Side-chain swaps in a minibinder against a SiaC family protein

The target is a SiaC family regulatory phosphoprotein domain-containing protein from Gammaproteobacteria, or possibly one domain of it: MLNKTSAFLDETREQTIHISVQLNYFNSSSTKMLFSLFDRLNLAAEEGNTVVLDWHHDIDDETILEFGLELAEDFPAIEFHAHAIES

The starting design is a minibinder of 92 residues: PSDIKKAIIEFLRELLERNPKAKEIARLIIELIDNGVPIEVEVSESDGKLKLTIRFEIREGNDPELIQETIEEIIEAAQKAGINITIFIIIQ

Co-folded model of the target and the binder:
Amino acid sequence: MLNKTSAFLDETREQTIHISVQLNYFNSSSTKMLFSLFDRLNLAAEEGNTVVLDWHHDIDDETILEFGLELAEDFPAIEFHAHAIES
Amino acid sequence: PSDIKKAIIEFLRELLERNPKAKEIARLIIELIDNGVPIEVEVSESDGKLKLTIRFEIREGNDPELIQETIEEIIEAAQKAGINITIFIIIQ
């Protein structure tokens, strides 16, 4: 009987959250916003949700890529994928 | 702008007919539109489960703290409603 409640909670928390981000330039307010957002999403992932982050960066912009890698390192429950874009 | 808002409201009406629990999501999306955030919304379905796709463009003049809080509320409401959500964030 009590296992019913646990299984119900797991079922209601098994949602997929896909976040795709493209930064066309880099500033501190945007990076602060993204850290706060993904800190909360990392908790959701630890609670059993699937959270996927698709990080888009210009192929020549190493600073934006490195920031995405920092998010992935700080928030390891999130499934991180980097996507290089040309143009 | 009022034509874009009207089109989004029609998509939200369709979402609400299929899942009335999505009412809070609709309110939050309208709030962002009223605050001048460019938004595109798409509703689709796979294997009987609704999928909501929202695209935000964040520009100079938008309030990033308001947008962050609203996105978090939208995600929480989608989890409560059993809706899969895809969010595109473009920062310009």

The site combines a strand edge with a helical face. The binder's third strand pairs through backbone hydrogen bonds with the target segment from T16 to N24. Beside it, the binder's third helix lies against the target helix bearing M33, L37, R40 and L41. All structures and binding outcomes described here are predictions from modeled complexes, not measurements. Each step applies one or more swaps to the working design, the best sequence so far, and is judged against it. Swaps always refer to the binder.

The first step is F88W, at a third-strand position where phenylalanine rests against target S20. Predicted affinity increases, and the swap enters the working design. Tryptophan keeps the S20 contact and also reaches target H56, although binder N84 and I85 lose contacts with target T16 and I17. The larger ring probably helps by covering more of the target's sheet.

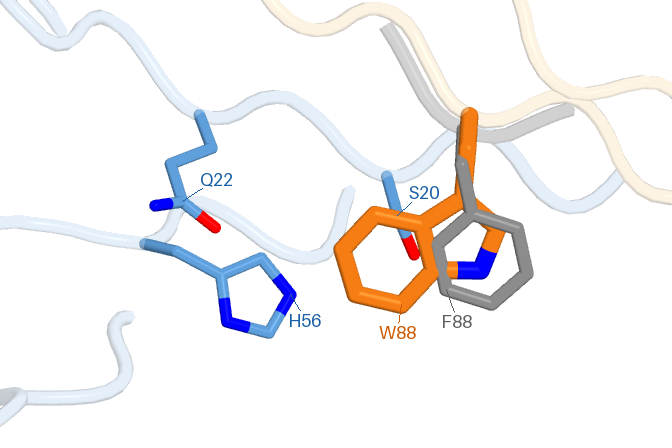
F88W is shown with target S20, Q22 and H56, with the old side chain in gray, the new one in orange and target residues in blue. Dashes in these pictures mark polar contacts in a single prediction; the text follows the consensus of the predictions, so the two can differ.

Next, I71A shortens a third-helix residue that lies against target L37. The swap is predicted to be strongly deleterious and is discarded. Alanine makes no persistent contact with the target, which suggests that a methyl group cannot fill the hydrophobic space between the helices.

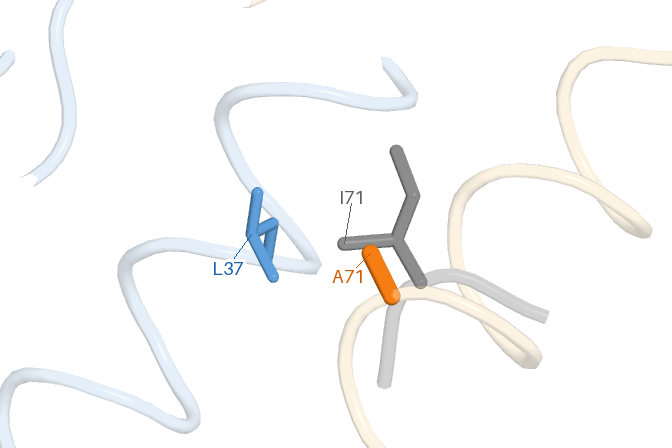
I71A is shown beside target L37.

In E72Q+I87W, the original glutamate forms a salt bridge with target R40, while the isoleucine touches target I19 and pairs with the backbone of H18 and S20. Predicted affinity is essentially unchanged, and neither swap is kept. Glutamine lies against target L37 and R40 without the salt bridge, and tryptophan preserves the isoleucine's contacts. Nearby packing shifts, but the retained strand pairing may explain the tolerance.

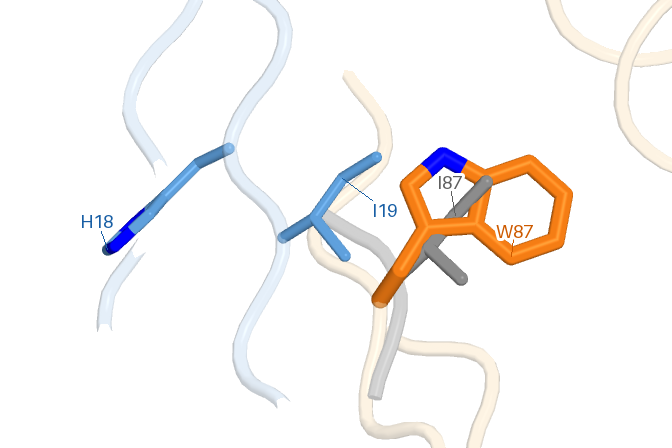
I87W is shown with target H18 and I19.

The step E72R+I75F changes the same glutamate along with a helix isoleucine that contacts target I17 and L41. Predicted affinity decreases sharply, so the working design stands. Phenylalanine keeps those contacts and adds target I19, while arginine places its positive charge close to target R40. Repulsion where there was a salt bridge is a plausible cause, though the bulk of the ring may also contribute.

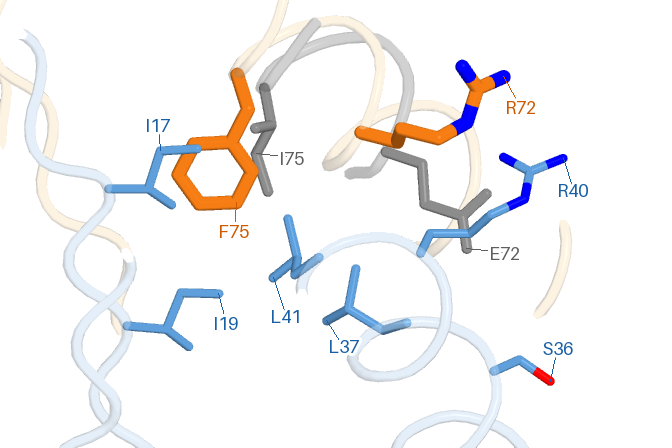
E72R+I75F is shown among target I17, I19, S36, L37, R40 and L41.

With I71K, lysine replaces the isoleucine that meets target L37. A large decrease in affinity is predicted, and the swap is dropped. The modeled complex is too uncertain for new contacts to be described. One possible reason for the loss is the cost of burying a charge against a leucine.

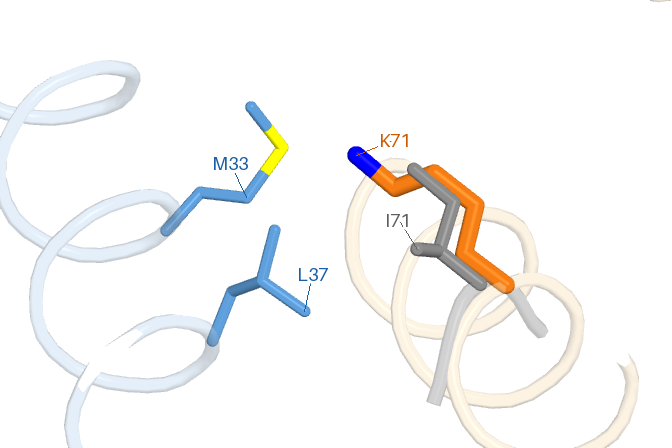
I71K is shown with target M33 and L37.

Farther along the helix, Q79E alters a glutamine that touches target Q15 and I17 and hydrogen bonds to N49. This is predicted to be deleterious and is not retained. Glutamate holds only the Q15 contact. It has much the same shape as glutamine, so the likely cause is its charge or its inability to donate a side-chain hydrogen bond.

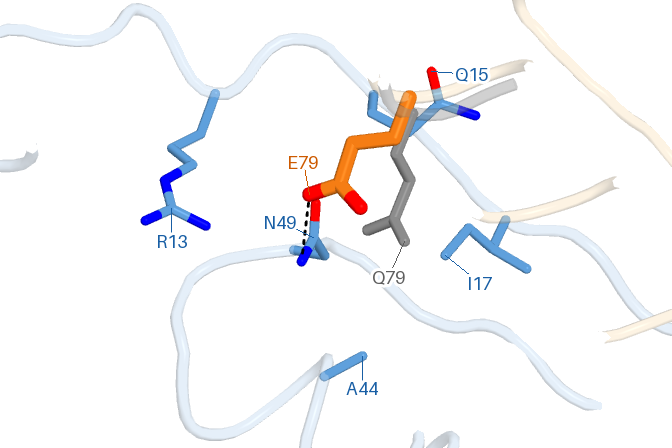
Q79E is shown with target R13, Q15, I17, A44 and N49.

The neighboring swap A78S adds a hydroxyl to an alanine that only grazes target Q15. The predicted effect is neutral, and alanine stays. Serine remains just as peripheral, apparently finding no useful partner for its polar group.

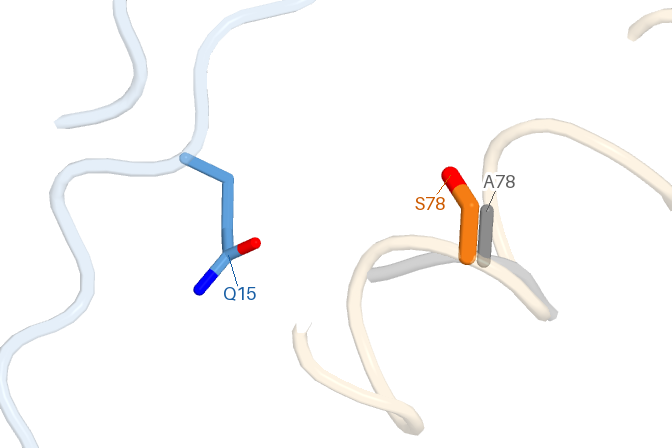
A78S is shown near target Q15.

E72Q then appears alone, removing the charge that pairs with target R40. Predicted affinity holds level, and the working design keeps glutamate. Glutamine again rests on target L37 and R40, so the salt bridge seems dispensable when packing remains. Comparison with E72Q+I87W also implies that tryptophan at 87 makes little difference.

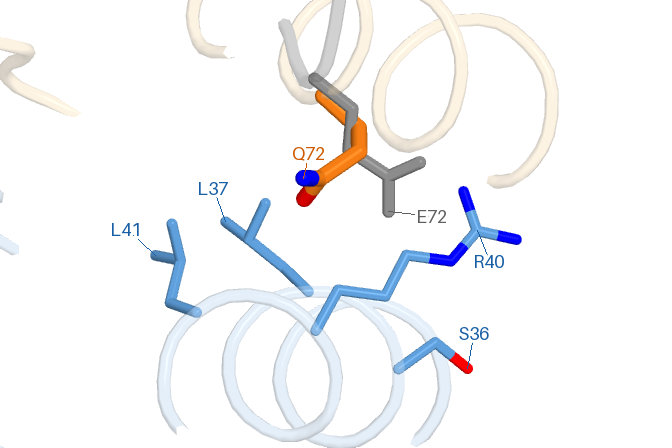
E72Q is shown with target S36, L37, R40 and L41.

T86S+I89W acts on the third strand, where threonine contacts target H18 and isoleucine pairs with the backbone of target S20 and Q22. The combination is predicted to be highly deleterious and is set aside. Serine scarcely reaches H18, while tryptophan keeps the backbone bonds and extends to target M33 and L37. The binder's helix gains hydrogen bonds to target S36 and R40, but its I71, I75 and Q79 lose their contacts with target L37, I17 and N49, respectively. The ring may be crowding the helix out of position, although the serine's share of the loss is unknown.

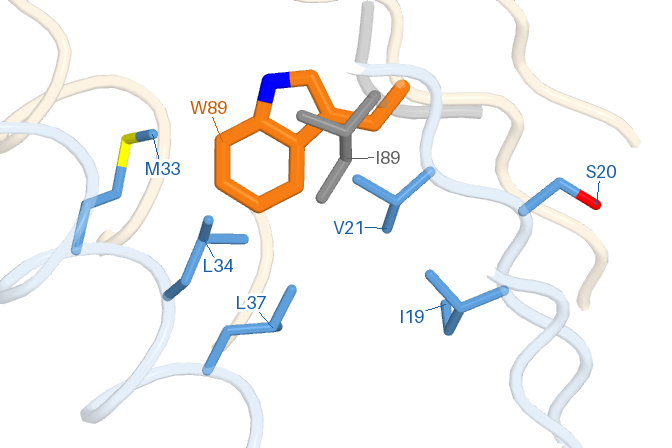
I89W is shown among target I19, S20, V21, M33, L34 and L37.

P64K+A78G changes two third-helix residues at the margins of the site, a proline that skims target M33 and the alanine near target Q15. The pair is predicted to be beneficial, and both swaps join F88W in the working design. Lysine hydrogen bonds to target S29 and lies along S29, S30 and M33. Glycine stays marginal, while binder Q79 trades its contacts with target I17 and N49 for a hydrogen bond to the backbone of R13. The gain could reflect the lysine's reach, the removal of proline or a shift permitted by glycine, and neither swap can be credited alone.

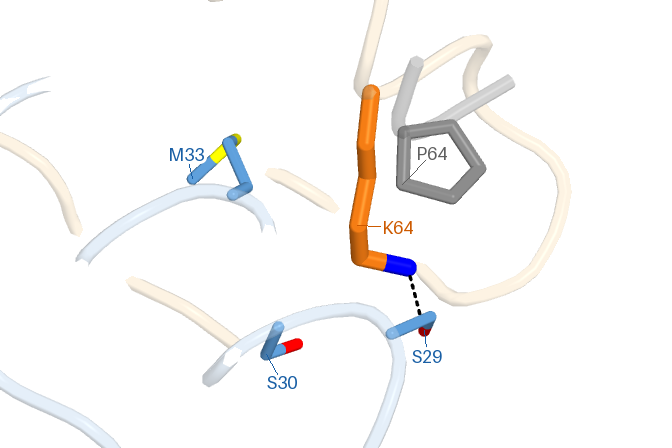
P64K is shown with target S29, S30 and M33.

In Q68E+G82N, the helix glutamine lies across target M33, S36 and L37, and the loop glycine brushes target R13. No appreciable change in affinity is predicted, and the pair is left out. Glutamate keeps the packing and adds hydrogen bonds to target S36 and the backbone of L37, whereas asparagine finds no lasting contact. The new bonds may only repay the cost of taking a carboxylate out of water.

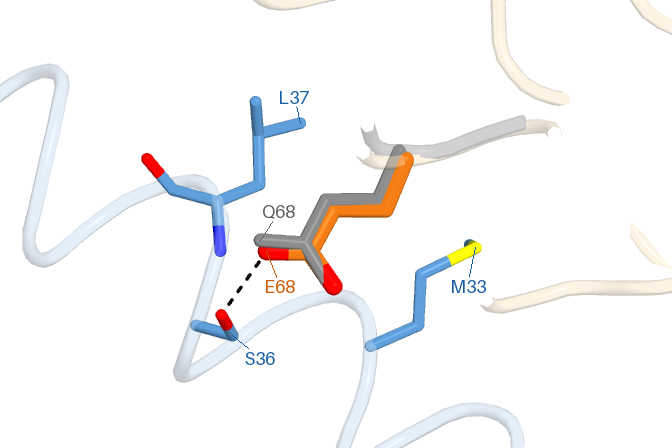
Q68E is shown against target M33, S36 and L37.

I71L exchanges the isoleucine on target L37 for its isomer. Predicted affinity decreases steeply, and isoleucine remains. Leucine has no stable target contact, and although some packing appears elsewhere, binder K64 and Q79 lose their hydrogen bonds to target S29 and R13. With alanine and lysine also disfavored, the position seems to depend on the branching of isoleucine as well as its hydrophobicity.

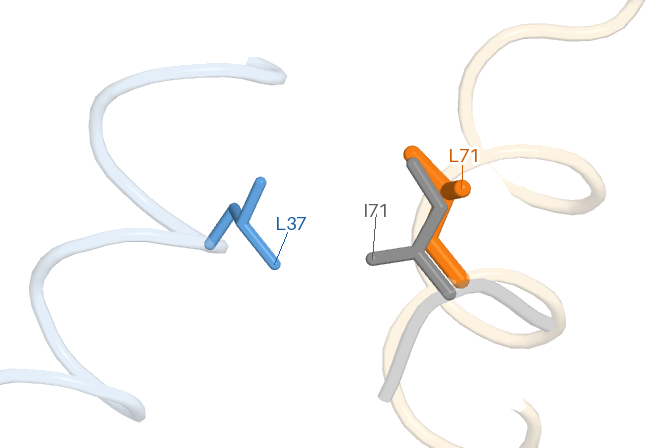
I71L is shown beside target L37.

At the end of the third strand, I90G+I91L replaces two isoleucines. The first lightly touches target Q22 and N24, and the second pairs with their backbone and contacts target L23, Y25 and S30. Predicted affinity decreases, and both swaps are discarded. Leucine keeps the pairing but exchanges Y25 for target L34, while glycine only grazes Q22. Either the altered packing or glycine's low preference for strands could be responsible.

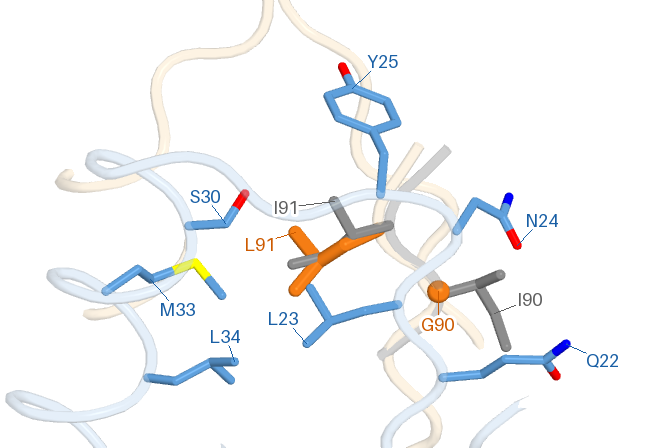
I90G+I91L is shown with target Q22, L23, N24, Y25, S30, M33 and L34.

E72I+Q92N replaces the glutamate, which now touches target F8 and L37 besides bridging to R40, and the terminal glutamine, loosely adjacent to target N24 and Y25. The step is predicted to be neutral and is not adopted. Isoleucine sits against target L37, R40 and L41, asparagine hydrogen bonds to target N24, and binder Q79 loses its bond to target R13. These gains and losses may roughly cancel.

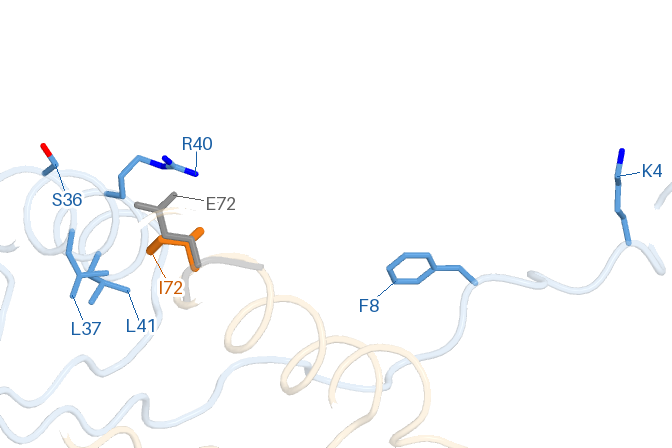
E72I, from E72I+Q92N, is shown with target K4, F8, S36, L37, R40 and L41.

E72I by itself removes the same salt bridge to target R40. Predicted affinity again stays about level, leaving the working design as it is. Isoleucine contacts target L37, R40 and L41 as before, so nonpolar packing appears able to replace the charge pair. By implication, Q92N adds little.

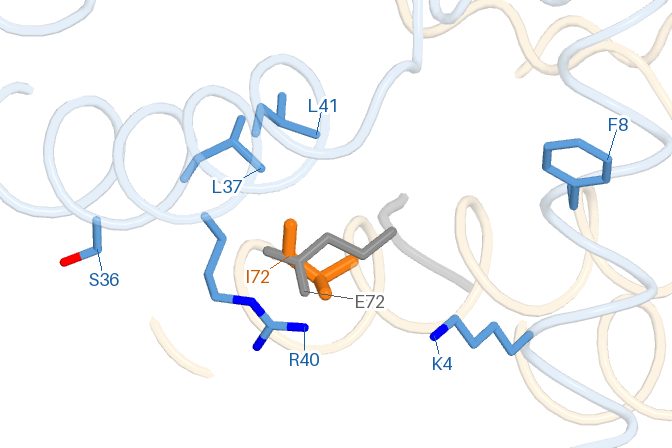
E72I alone is shown with target K4, F8, S36, L37, R40 and L41.

I58L+K64L alters a second-strand isoleucine that touches target M33 and the lysine that bonds to target S29 and lies along S30 and M33. The outcome is predicted to be neutral, and neither swap is carried forward. Binder L58 has no consistent target contact, while L64 still meets S29 and M33. Binder Q68 gains a hydrogen bond to target S36, and I71 loses its contact with target L37. The lysine's hydrogen bond therefore seems inessential, and the L37 contact alone does not explain why position 71 is so sensitive.

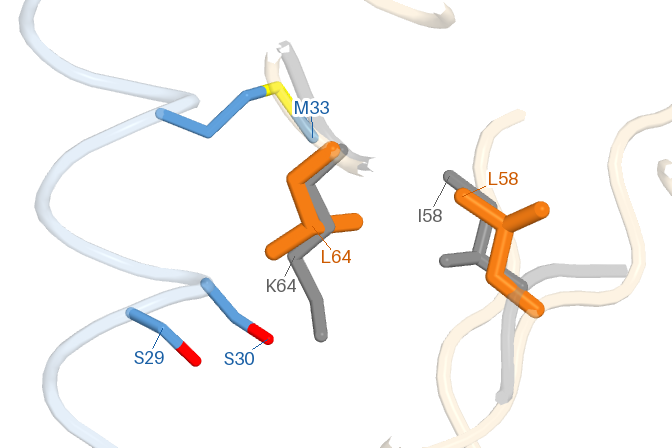
I58L+K64L is shown with target S29, S30 and M33.

I91Y puts an aromatic ring where isoleucine meets target L23, Y25 and S30. The swap is predicted to be deleterious and is rejected. Tyrosine maintains the strand pairing and reaches target M33 and L34, but gives up Y25. Leucine at this position also loses Y25, which suggests that the fit of isoleucine matters more than extra reach toward the target helix.

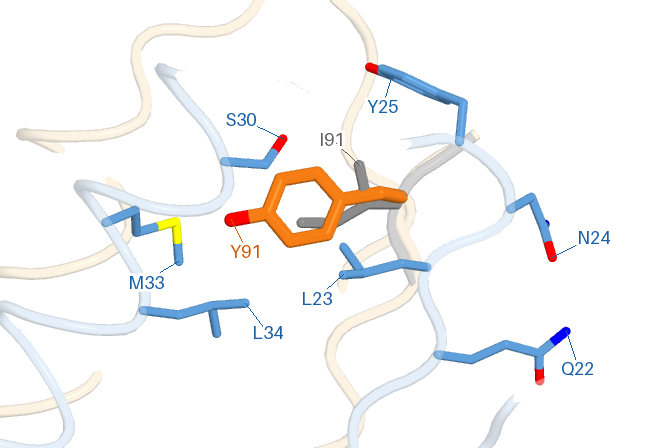
I91Y is shown among target Q22, L23, N24, Y25, S30, M33 and L34.

T86D introduces a carboxylate in place of the strand threonine that rests on target H18. Predicted affinity hardly moves, and threonine is kept. Aspartate makes only glancing contact with H18, so close packing here probably contributes little.

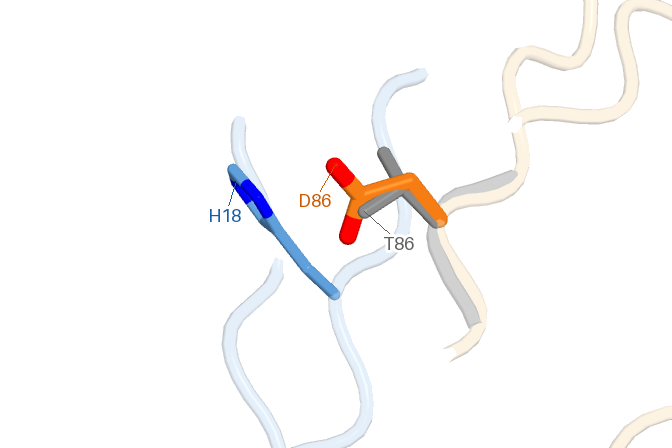
T86D is shown beside target H18.

The best design overall carries P64K+A78G+F88W, with a confidently modeled interface and a large increase in predicted affinity over the start: PSDIKKAIIEFLRELLERNPKAKEIARLIIELIDNGVPIEVEVSESDGKLKLTIRFEIREGNDKELIQETIEEIIEAGQKAGINITIWIIIQ

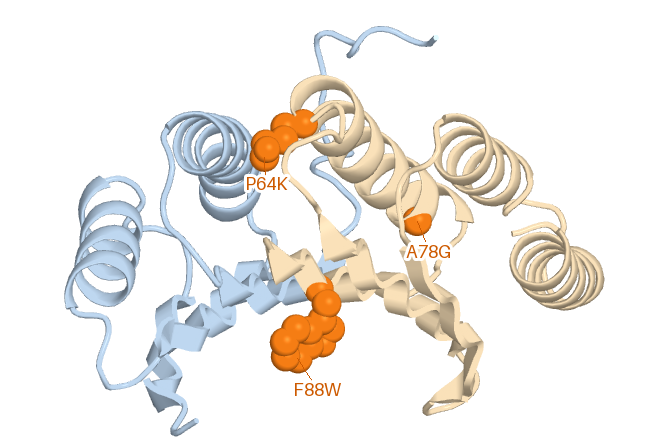
The final complex is shown with the target in pale blue, the binder in pale orange and the side chains that differ from the start as orange spheres.

Against this target, the predictions favor a binder that pairs a strand with target H18 to N24, through binder positions 87, 89 and 91, and lays a helix over target M33, L37 and I17. On the binder's strand they favor tryptophan at 88, reaching target H56, and isoleucine at 89 and 91, while 86 and 87 tolerate some change. On its helix they favor isoleucine specifically at 71 and glutamine over glutamate at 79, with isoleucine retained at 75. Lysine at 64 and glycine at 78 are favored as a pair, though leucine also appears able to cover target S29 and M33 from position 64. Position 72, facing target R40, accepts an acidic, amide or aliphatic side chain. The predictions argue against alanine, lysine or leucine at 71, tyrosine at 91, and the combinations E72R+I75F, T86S+I89W and I90G+I91L. The likely hazards in those pairs are positive charge beside target R40, bulky rings where helix and strand meet the target, and glycine within the pairing strand.